Client: What are the two sequences?

Consultant: The target is vacuolar sorting protein 39 domain 2: MCCECGHVPCMAGCPNAREEAQAGICADCAQPIYHGEEMVDIDGTLYHLECVERMSTVELLALMGYTVCAAET

The starting antibody Fv is: VH: QVHLVQSGSELKKPGASVKVSCKASGYTFTSFLMKWVRQAPGQGLEWMGWINVVNGKPAYAQGFTGRFVFSLDTSVDTAFLEISSLKTEDTGIYYCATLDPALGGRGGSNLYQLGVWGRGTLVTVSS VL: QSVLTQPPSASGTPGQSVNISCSGSSSNIGDYDVYWYQQLPGTAPKLLIYRNDERPSGVPDRFSGSKSDTSASLAISGLRSEDEADYYCATGDRNLIVLLFGGGTKLTVL

Predicted structure:
């Protein structure tokens, strides 16, 4: 039985029902990514779009495995 | 409860290699970056970098792009730090750390949050 | 050089207050949240303050953090002997993939 709404399964609009309808946990903020939220999937690691938007360009590139380097001749 | 358990102390000679382990428990290992921090004797804390636990791709801080290798074994929820061609200046305590999910939240970046620490692995390199 | 500058030492008597400063720049403290870590002798660091001024559960409210422009401060009120430790500020930097640590402040409680 759900500890918030007392139903099995949780009712629509229950905070726990939203957790059951989630895509996963954001690797930045550690909060659920609910169905319908904007997200980014980086090689299976999930992020809210909002969390990615606060990252620097070099941080985002590093999460994807790219390294900024100097050009060589 | 989130725990990071590190392997025991290592005594090595210059030129050898060492592999430090960091076993995670109490959270989904693939959810968060694993980070590494060094502390030389009597010195402060020094950022070494992170590894993305899902794609296995590391990001090394400047000065750690050569002899230092981060790796993973996700079948046993363990991260590794390997140091090759050990030098006496590599002597220090090596910590693994990760985000504490209880301290997460939208509104700020948590890429560098070190809410959970291992106890550290002392690596001593002497001739 | 991206550096967070802390005083190397601080001291106080039991019951007093102390502030530990952390000076940086616009690319680090100016743009990123500041963290504070406590390291008791012989132990791993422990997160003391996150998001400039928030405390993890279990950290007493006599520890407080603040940030203004390119500087941050850790305040410890009601000093106790168990507060004797090394304290590090830390923050990211927009031009690097790094958590910058300050050099640390050794707090002595006399």
């Amino acid at each position: 039985m759900c500890c918030e709404c007392g139903h099995v399964p949780c009712m629509a609009g229950c905070p726990n029902a939203r957790e059951e309808a989630q895509a996963g946990i954001c690797a930045d903020c550690a909060q659920p990514i609910y169905h319908g939220e904007e997200m980014v999937d980086i090689d299976g690691t999930l992020y809210h779009l909002e969390c990615v938007e606060r990252m620097s360009t070099v941080e985002l590139l590093a999460l994807m495995g790219y390294t900024v380097c100097a050009a060589e001749t | 409860q989130v725990h990071l358990v590190q392997s025991g102390s290592e005594l090595k000679k210059p030129g050898a290699s060492v592999k430090v382990s960091c076993k995670a428990s109490g959270y989904t290992f693939t959810s968060f970056l694993m980070k590494w921090v060094r502390q030389a004797p009597g010195q402060g804390l020094e950022w070494m970098g992170w590894i993305n636990v899902v794609n296995g791709k590391p990001a090394y801080a400047q000065g750690f792009t050569g002899r230092f290798v981060f790796s993973l074994d996700t079948s046993v929820d363990t991260a590794f730090l390997e140091i090759s061609s050990l030098k006496t200046e590599d002597t220090g305590i090596y910590y693994c750390a990760t985000l504490d999910p209880a301290l997460g939240g939208r509104g700020g970046s948590n890429l560098y949050q070190l809410g959970v620490w291992g106890r550290g692995t002392l690596v001593t390199v002497s001739s | 050089q991206s550096v967070l500058t802390q005083p190397p030492s601080a001291s106080g008597t039991p019951g007093q207050s102390v502030n530990i400063s952390c000076s940086g720049s616009s690319s680090n403290i100016g743009d990123y949240d500041v963290y504070w870590y406590q390291q008791l002798p012989g132990t791993a660091p422990k997160l003391l303050i996150y998001r400039n001024d928030e405390r993890p559960s279990g950290v007493p409210d006599r520890f407080s953090g603040s940030k203004s422009d390119t500087s941050a401060s850790l305040a410890i009120s009601g000093l106790r002997s168990e507060d004797e430790a090394d304290y590090y500020c830390a923050t990211g930097d927009r031009n690097l993939i790094v958590l910058l640590f300050g050099g640390g402040t050794k707090l002595t409680v006399l």

Client: Where does the antibody sit?

Consultant: Its heavy-chain CDR3 lies along the target's Asp28–Cys29 loop and reaches Glu59. Heavy-chain CDR2 meets target Asp43 and Leu63, while the light chain touches the helix bearing Val58 and Ala62. Numbering is sequential along each chain. All structures and outcomes here are computed, with nothing measured at the bench.

Client: What does heavy-chain V54L/L99H with light-chain Y32H do?

Consultant: It ranks lower than the starting design. Heavy-chain Leu54 covers target Gly44 and Thr45 as valine does, and His99 stays marginal. Light-chain His32 keeps the hydrogen bond to target Glu59 but lacks tyrosine's packing. Hydrogen bonds to target Asp43 and Cys29 also disappear, so the cost may be shared.

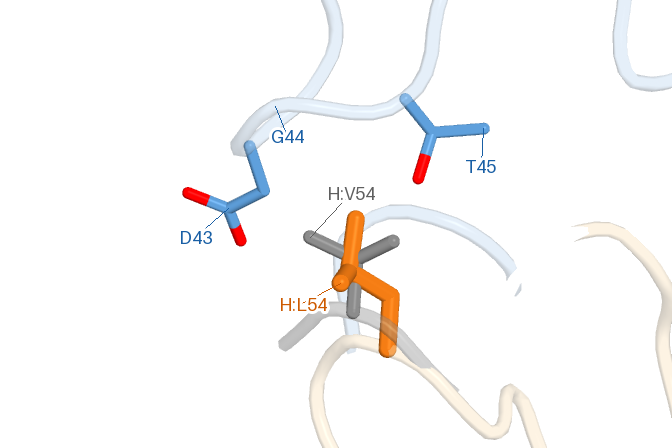
Heavy-chain V54L beside target Asp43, Gly44 and Thr45, with the old side chain gray, the new one orange and target residues blue. Here and below, any dashes link polar atoms that lie close in one sampled model; the discussion ignores those that don't recur across predictions.

Client: And heavy-chain L33Q/V54N/R106P?

Consultant: This variant is predicted to bind far more weakly. Heavy-chain Gln33 trades nonpolar contact with target Leu63 for a hydrogen bond to Tyr47. Heavy-chain Asn54 adds hydrogen bonds, but Pro106 gives up arginine's salt bridges to target Glu37 and Glu50. Both CDR2 hydrogen bonds to the target's Leu63 backbone go too.

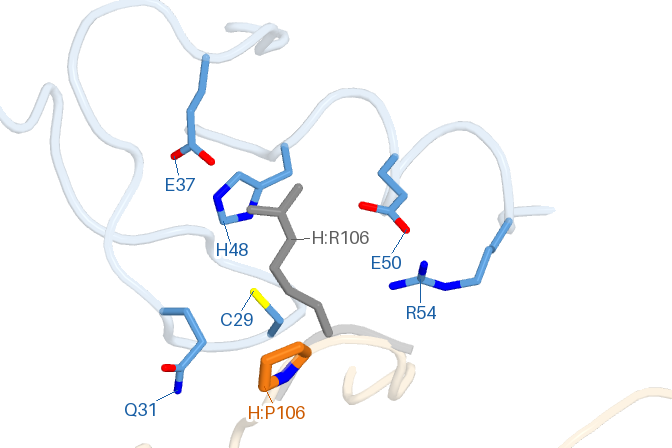
Heavy-chain R106P with target Glu37, His48 and Glu50.

Client: What about heavy-chain N52T/S109I/N110L?

Consultant: It ranks much lower, and no reliable pose emerges. In the starting design, heavy-chain Asn52 and Asn110 hydrogen-bond to the backbone of target Leu63 and Asp28, respectively. Two greasy side chains near acidic Asp28 may be unwelcome, but that is conjecture.

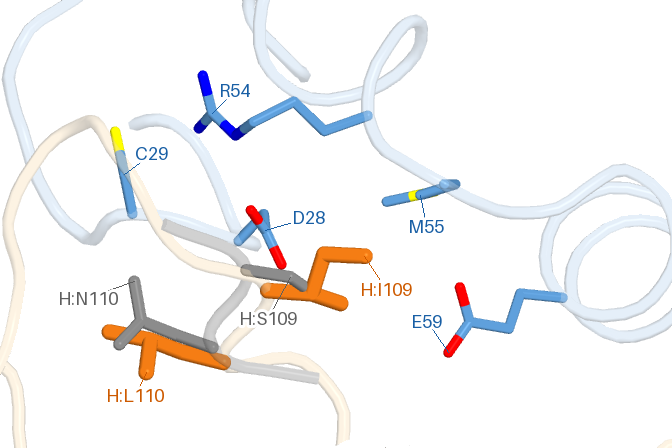
Heavy-chain N110L and S109I near target Asp28, Cys29 and Arg54.

Client: How does heavy-chain S31A/V54N/R106P fare?

Consultant: Predicted binding is about unchanged. Heavy-chain Ala31 stays peripheral, Asn54 hydrogen-bonds to target Thr45, and Pro106 again forfeits the salt bridges, which therefore look dispensable. The earlier variant with V54N/R106P carries L33Q instead of S31A, casting suspicion on the glutamine.

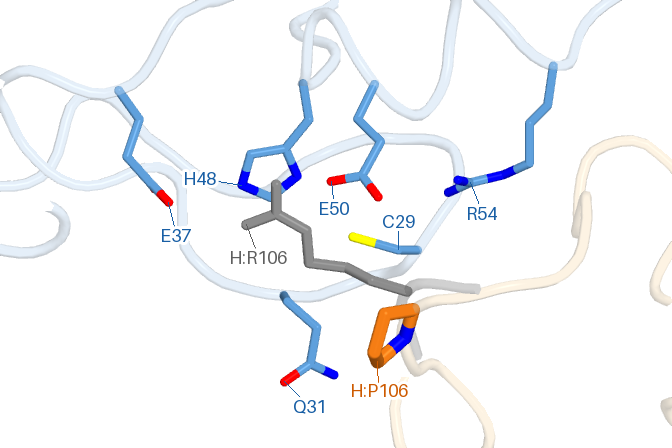
Heavy-chain R106P near target Cys29, Glu37 and Glu50.

Client: What of heavy-chain G104L/G107W with light-chain R94K?

Consultant: These mutations are expected to reduce affinity sharply. All three original residues only graze the target, and the variant has no dependable pose, so contacts offer no explanation. Replacing two flexible glycines might disturb the CDR3 loop.

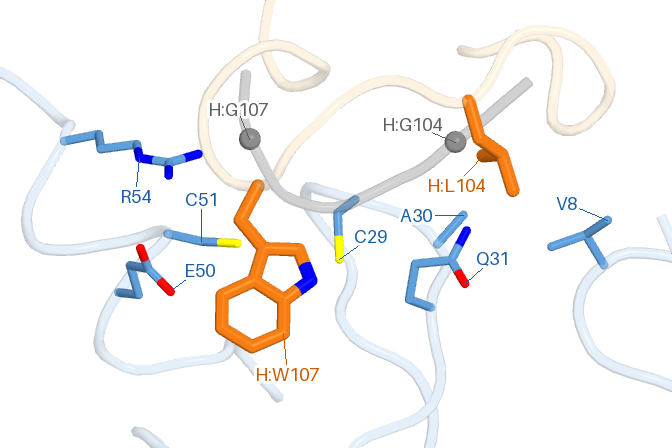
Heavy-chain G104L and G107W near target Cys29, Gln31 and Arg54.

Client: And heavy-chain L33M/N55Q/L111N?

Consultant: It is predicted to bind worse. Heavy-chain Met33 only brushes target Leu63, and the longer Gln55 loses asparagine's hydrogen bonds to target Asp43 and Leu63. Heavy-chain Asn111 gains a hydrogen bond to target Glu59 but gives up leucine's packing against Met55 and Glu59 and its backbone bond to Asp28, apparently a poor exchange.

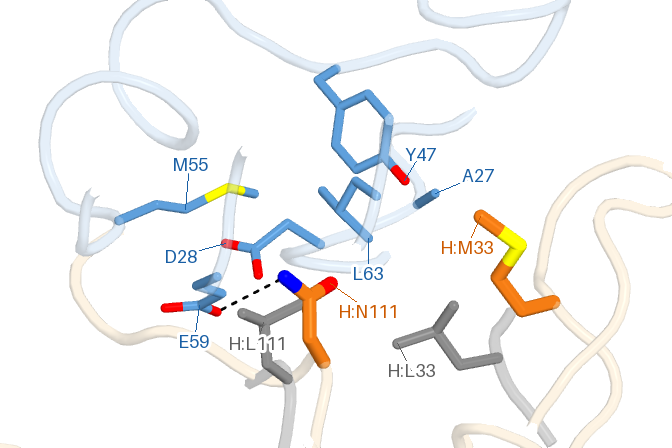
Heavy-chain L111N and L33M with target Met55, Glu59 and Leu63.

Client: What happens with heavy-chain F32W/W50Y/N110R?

Consultant: The variant ranks far lower, with its placement uncertain. Originally, heavy-chain Phe32 rests on target Ala27 and Ala30, Trp50 on Leu63, and Asn110 on Asp28. Resizing all three may spoil the fit, though their effects cannot be separated.

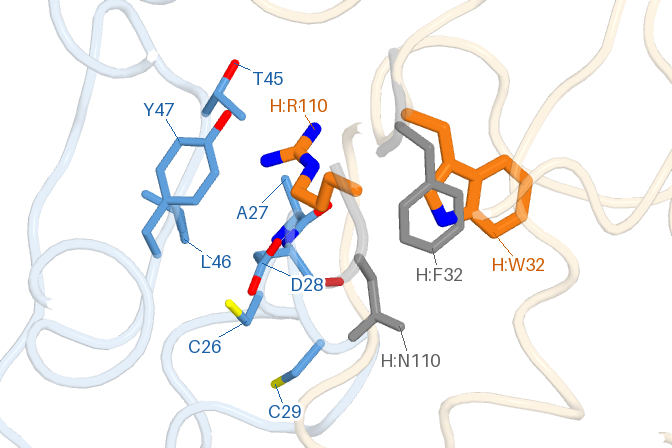
Heavy-chain N110R and F32W, overlaid on the earlier pose, near target Ala27, Asp28 and Cys29.

Client: How about heavy-chain N110K with light-chain R94K/I97L?

Consultant: It is predicted to bind much worse. Heavy-chain Lys110 stays against target Asp28 but loses one hydrogen bond and forms no salt bridge. Light-chain Lys94 loses a faint contact, and Leu97 largely abandons isoleucine's packing on target Val58 and Ala62. That patch may prefer a side chain branched close to the backbone.

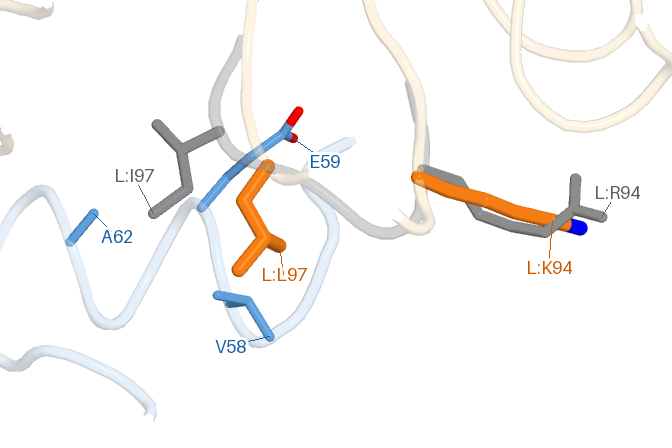
Light-chain I97L and R94K with target Val58, Glu59 and Ala62.

Client: And heavy-chain R106I/N110A with light-chain L96V?

Consultant: This ranks about level with the starting design. Heavy-chain Ile106 drops the salt bridges, and light-chain Val96 loses only glancing contacts. Heavy-chain Ala110 keeps its backbone hydrogen bond to target Asp28, suggesting that the main chain matters more here than asparagine's amide.

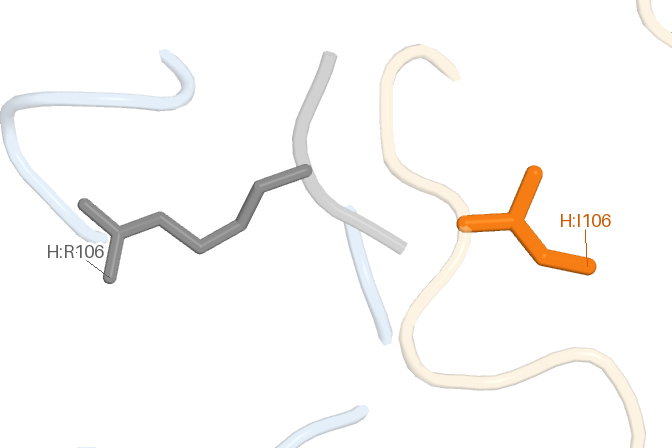
Heavy-chain R106I, with the old binder overlaid on the new pose and no target residue near enough to draw.

Client: What does heavy-chain L33I/K57G with light-chain L96Y give?

Consultant: A large reduction in affinity is expected. Heavy-chain Ile33 scarcely reaches target Leu63, Gly57 loses lysine's contact with target Gly65, and light-chain Tyr96 remains peripheral. Thinner packing around the end of the target helix is a plausible cause.

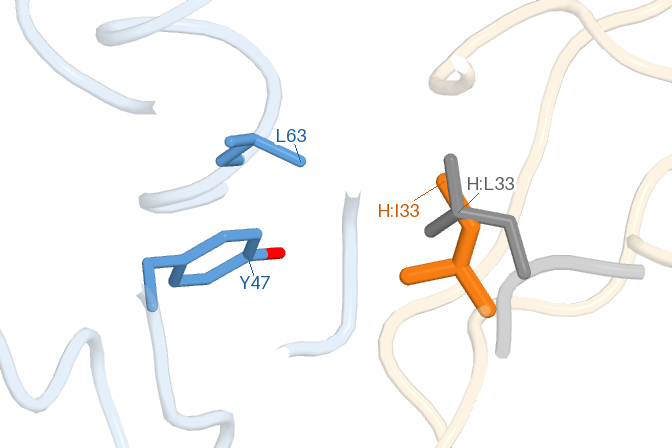
Heavy-chain L33I beside target Tyr47 and Leu63.

Client: What about heavy-chain G107Y/G108N with light-chain I97V?

Consultant: It is predicted to bind more tightly and becomes the running best. Light-chain Val97, branched like isoleucine, holds target Val58 and Ala62 and adds Glu59. Heavy-chain Tyr107 and Asn108 hardly touch the target, yet neighboring Ser109 and Asn110 gain hydrogen bonds to target Asp28, while Arg106 loses one to His48. Replacing the glycines may settle the loop, but no single mutation can take the credit.

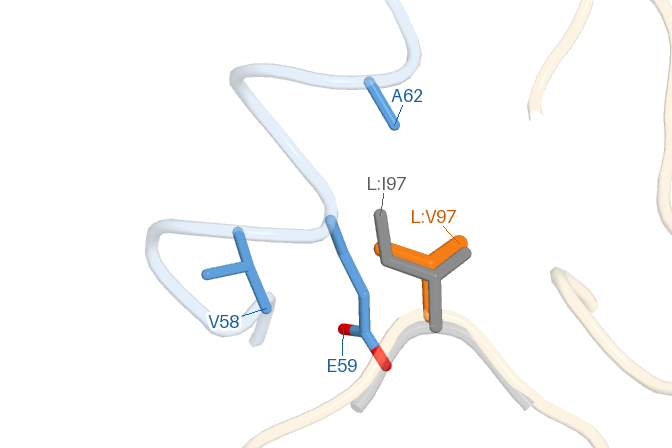
Light-chain I97V against target Val58, Glu59 and Ala62.

Client: On that background, what does heavy-chain L33S/L111N with light-chain Y32W do?

Consultant: It ranks far below the running best and yields no trustworthy pose. Both heavy-chain leucines that cover target Leu63 become polar, and the light-chain tyrosine that hydrogen-bonds to target Glu59 is replaced. Losing that nonpolar cover probably contributes.

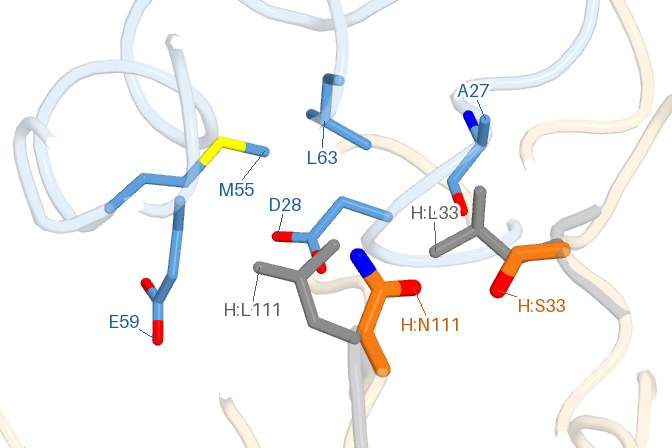
Heavy-chain L111N and L33S, overlaid on the earlier pose, near target Met55, Glu59 and Leu63.

Client: And heavy-chain K57Q/N108F/N110K?

Consultant: Much weaker binding is predicted, with the pose unresolved. The mutations alter heavy-chain Lys57, which rests on target Gly65, and two asparagines beside target Asp28. Lysine at heavy-chain 110 again accompanies a drop, so an opposite charge alone seems insufficient there.

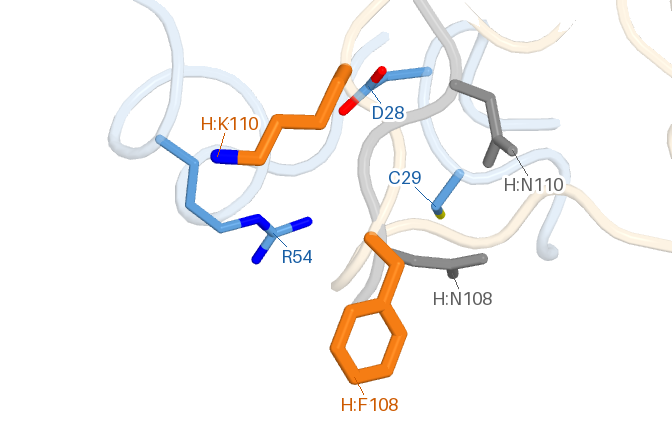
Heavy-chain N110K and N108F, overlaid on the earlier pose, near target Asp28, Cys29 and Arg54.

Client: How does heavy-chain S109H with light-chain R94Y/N95I compare?

Consultant: It ranks much lower. Heavy-chain His109 keeps serine's hydrogen bond to target Asp28 and adds one to Glu59, while light-chain Tyr94 and Ile95 make little or no contact. However, heavy-chain Asn52 and Asn55 both release the target's Leu63 backbone, so the local gain may come at a distant cost.

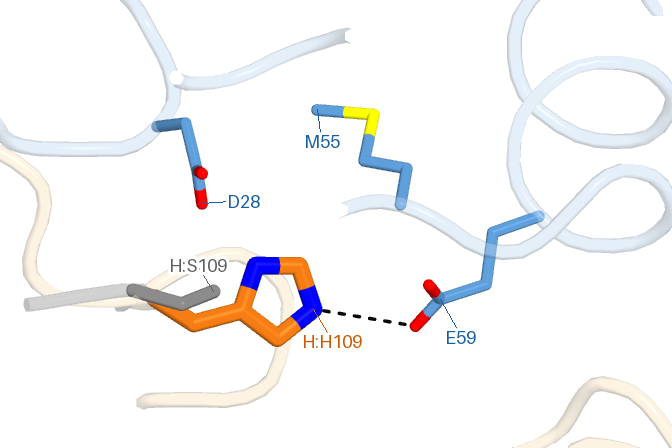
Heavy-chain S109H with target Asp28, Met55 and Glu59.

Client: What of heavy-chain S31I/N52P/N110H?

Consultant: This combination is expected to enhance affinity, and it takes over as the running best. Heavy-chain Ile31 makes a nonpolar contact with target Ile25 that serine lacks. Heavy-chain His110 keeps its backbone bonds to target Asp28 and leans on Cys29, while Lys57 gains a salt bridge to target Asp43. Together these apparently outweigh heavy-chain Pro52's missing hydrogen bond to target Leu63 and the reduced packing on that leucine.

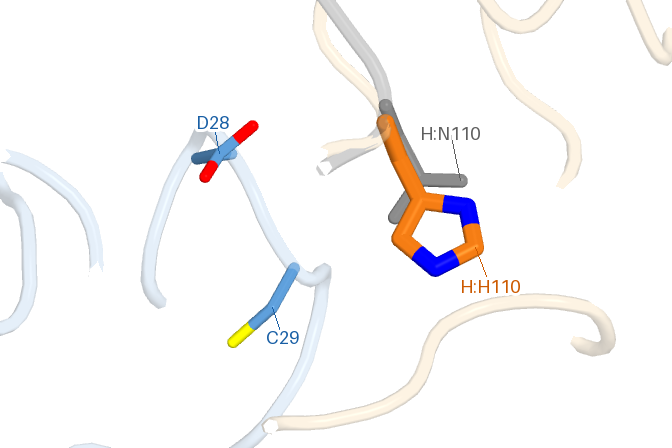
Heavy-chain N110H beside target Asp28 and Cys29.

Client: From there, what does heavy-chain I31Y/N55Y/H110I do?

Consultant: It is predicted to bind far worse. Heavy-chain Tyr31 and Ile110 touch more of the target, but Ile110 loses a hydrogen bond to target Asp28, and Tyr55 loses those to Asp43 and Leu63. Heavy-chain Leu111 also lets go of target Asp28, Met55 and Glu59. Extra packing seems not to replace these anchors.

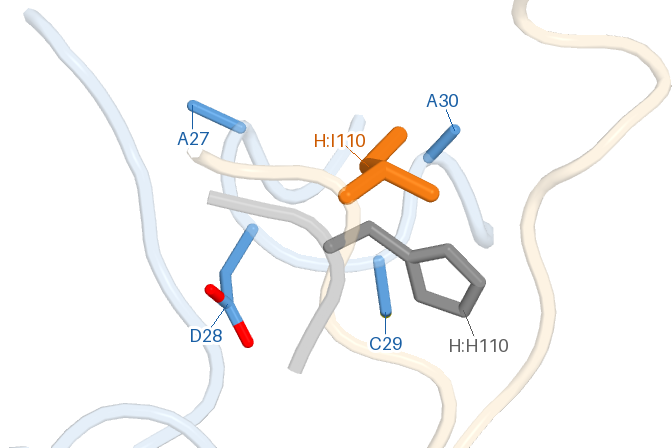
Heavy-chain H110I with target Ala27, Asp28, Cys29 and Ala30.

Client: Which design ranks highest overall?

Consultant: The one carrying heavy-chain S31I/N52P/G107Y/G108N/N110H and light-chain I97V, which ranks above the start with a confidently predicted interface: VH: QVHLVQSGSELKKPGASVKVSCKASGYTFTIFLMKWVRQAPGQGLEWMGWIPVVNGKPAYAQGFTGRFVFSLDTSVDTAFLEISSLKTEDTGIYYCATLDPALGGRYNSHLYQLGVWGRGTLVTVSS VL: QSVLTQPPSASGTPGQSVNISCSGSSSNIGDYDVYWYQQLPGTAPKLLIYRNDERPSGVPDRFSGSKSDTSASLAISGLRSEDEADYYCATGDRNLVVLLFGGGTKLTVL

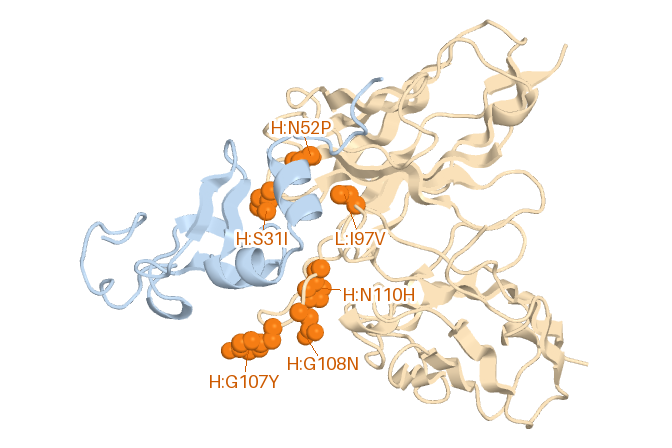
The final complex, with the target pale blue, the binder pale orange and side chains that differ from the start as orange spheres.

Client: So what does this target want from a binder?

Consultant: The predictions favor hydrogen bonds to target Asp28 from heavy-chain Ser109 and the backbone of positions 110 and 111. Histidine, asparagine or alanine is accommodated at 110. Target Glu59 suits heavy-chain Tyr112 and light-chain Tyr32, which offer both a hydroxyl and a ring. Heavy-chain Asn55 bridges target Asp43 and the Leu63 backbone, with Lys57 supplying a positive charge.

For packing, they favor heavy-chain Ile31 and Phe32 near target Ile25, Trp50 on Leu63, Leu111 on Met55, and light-chain Val97 on Val58 and Ala62. The salt bridges of heavy-chain Arg106 appear optional.

They argue against replacing heavy-chain Leu33 or Asn55, making Leu111 polar, or putting lysine, arginine, leucine or isoleucine at 110. Because the mutations come in groups, each of these preferences remains an inference.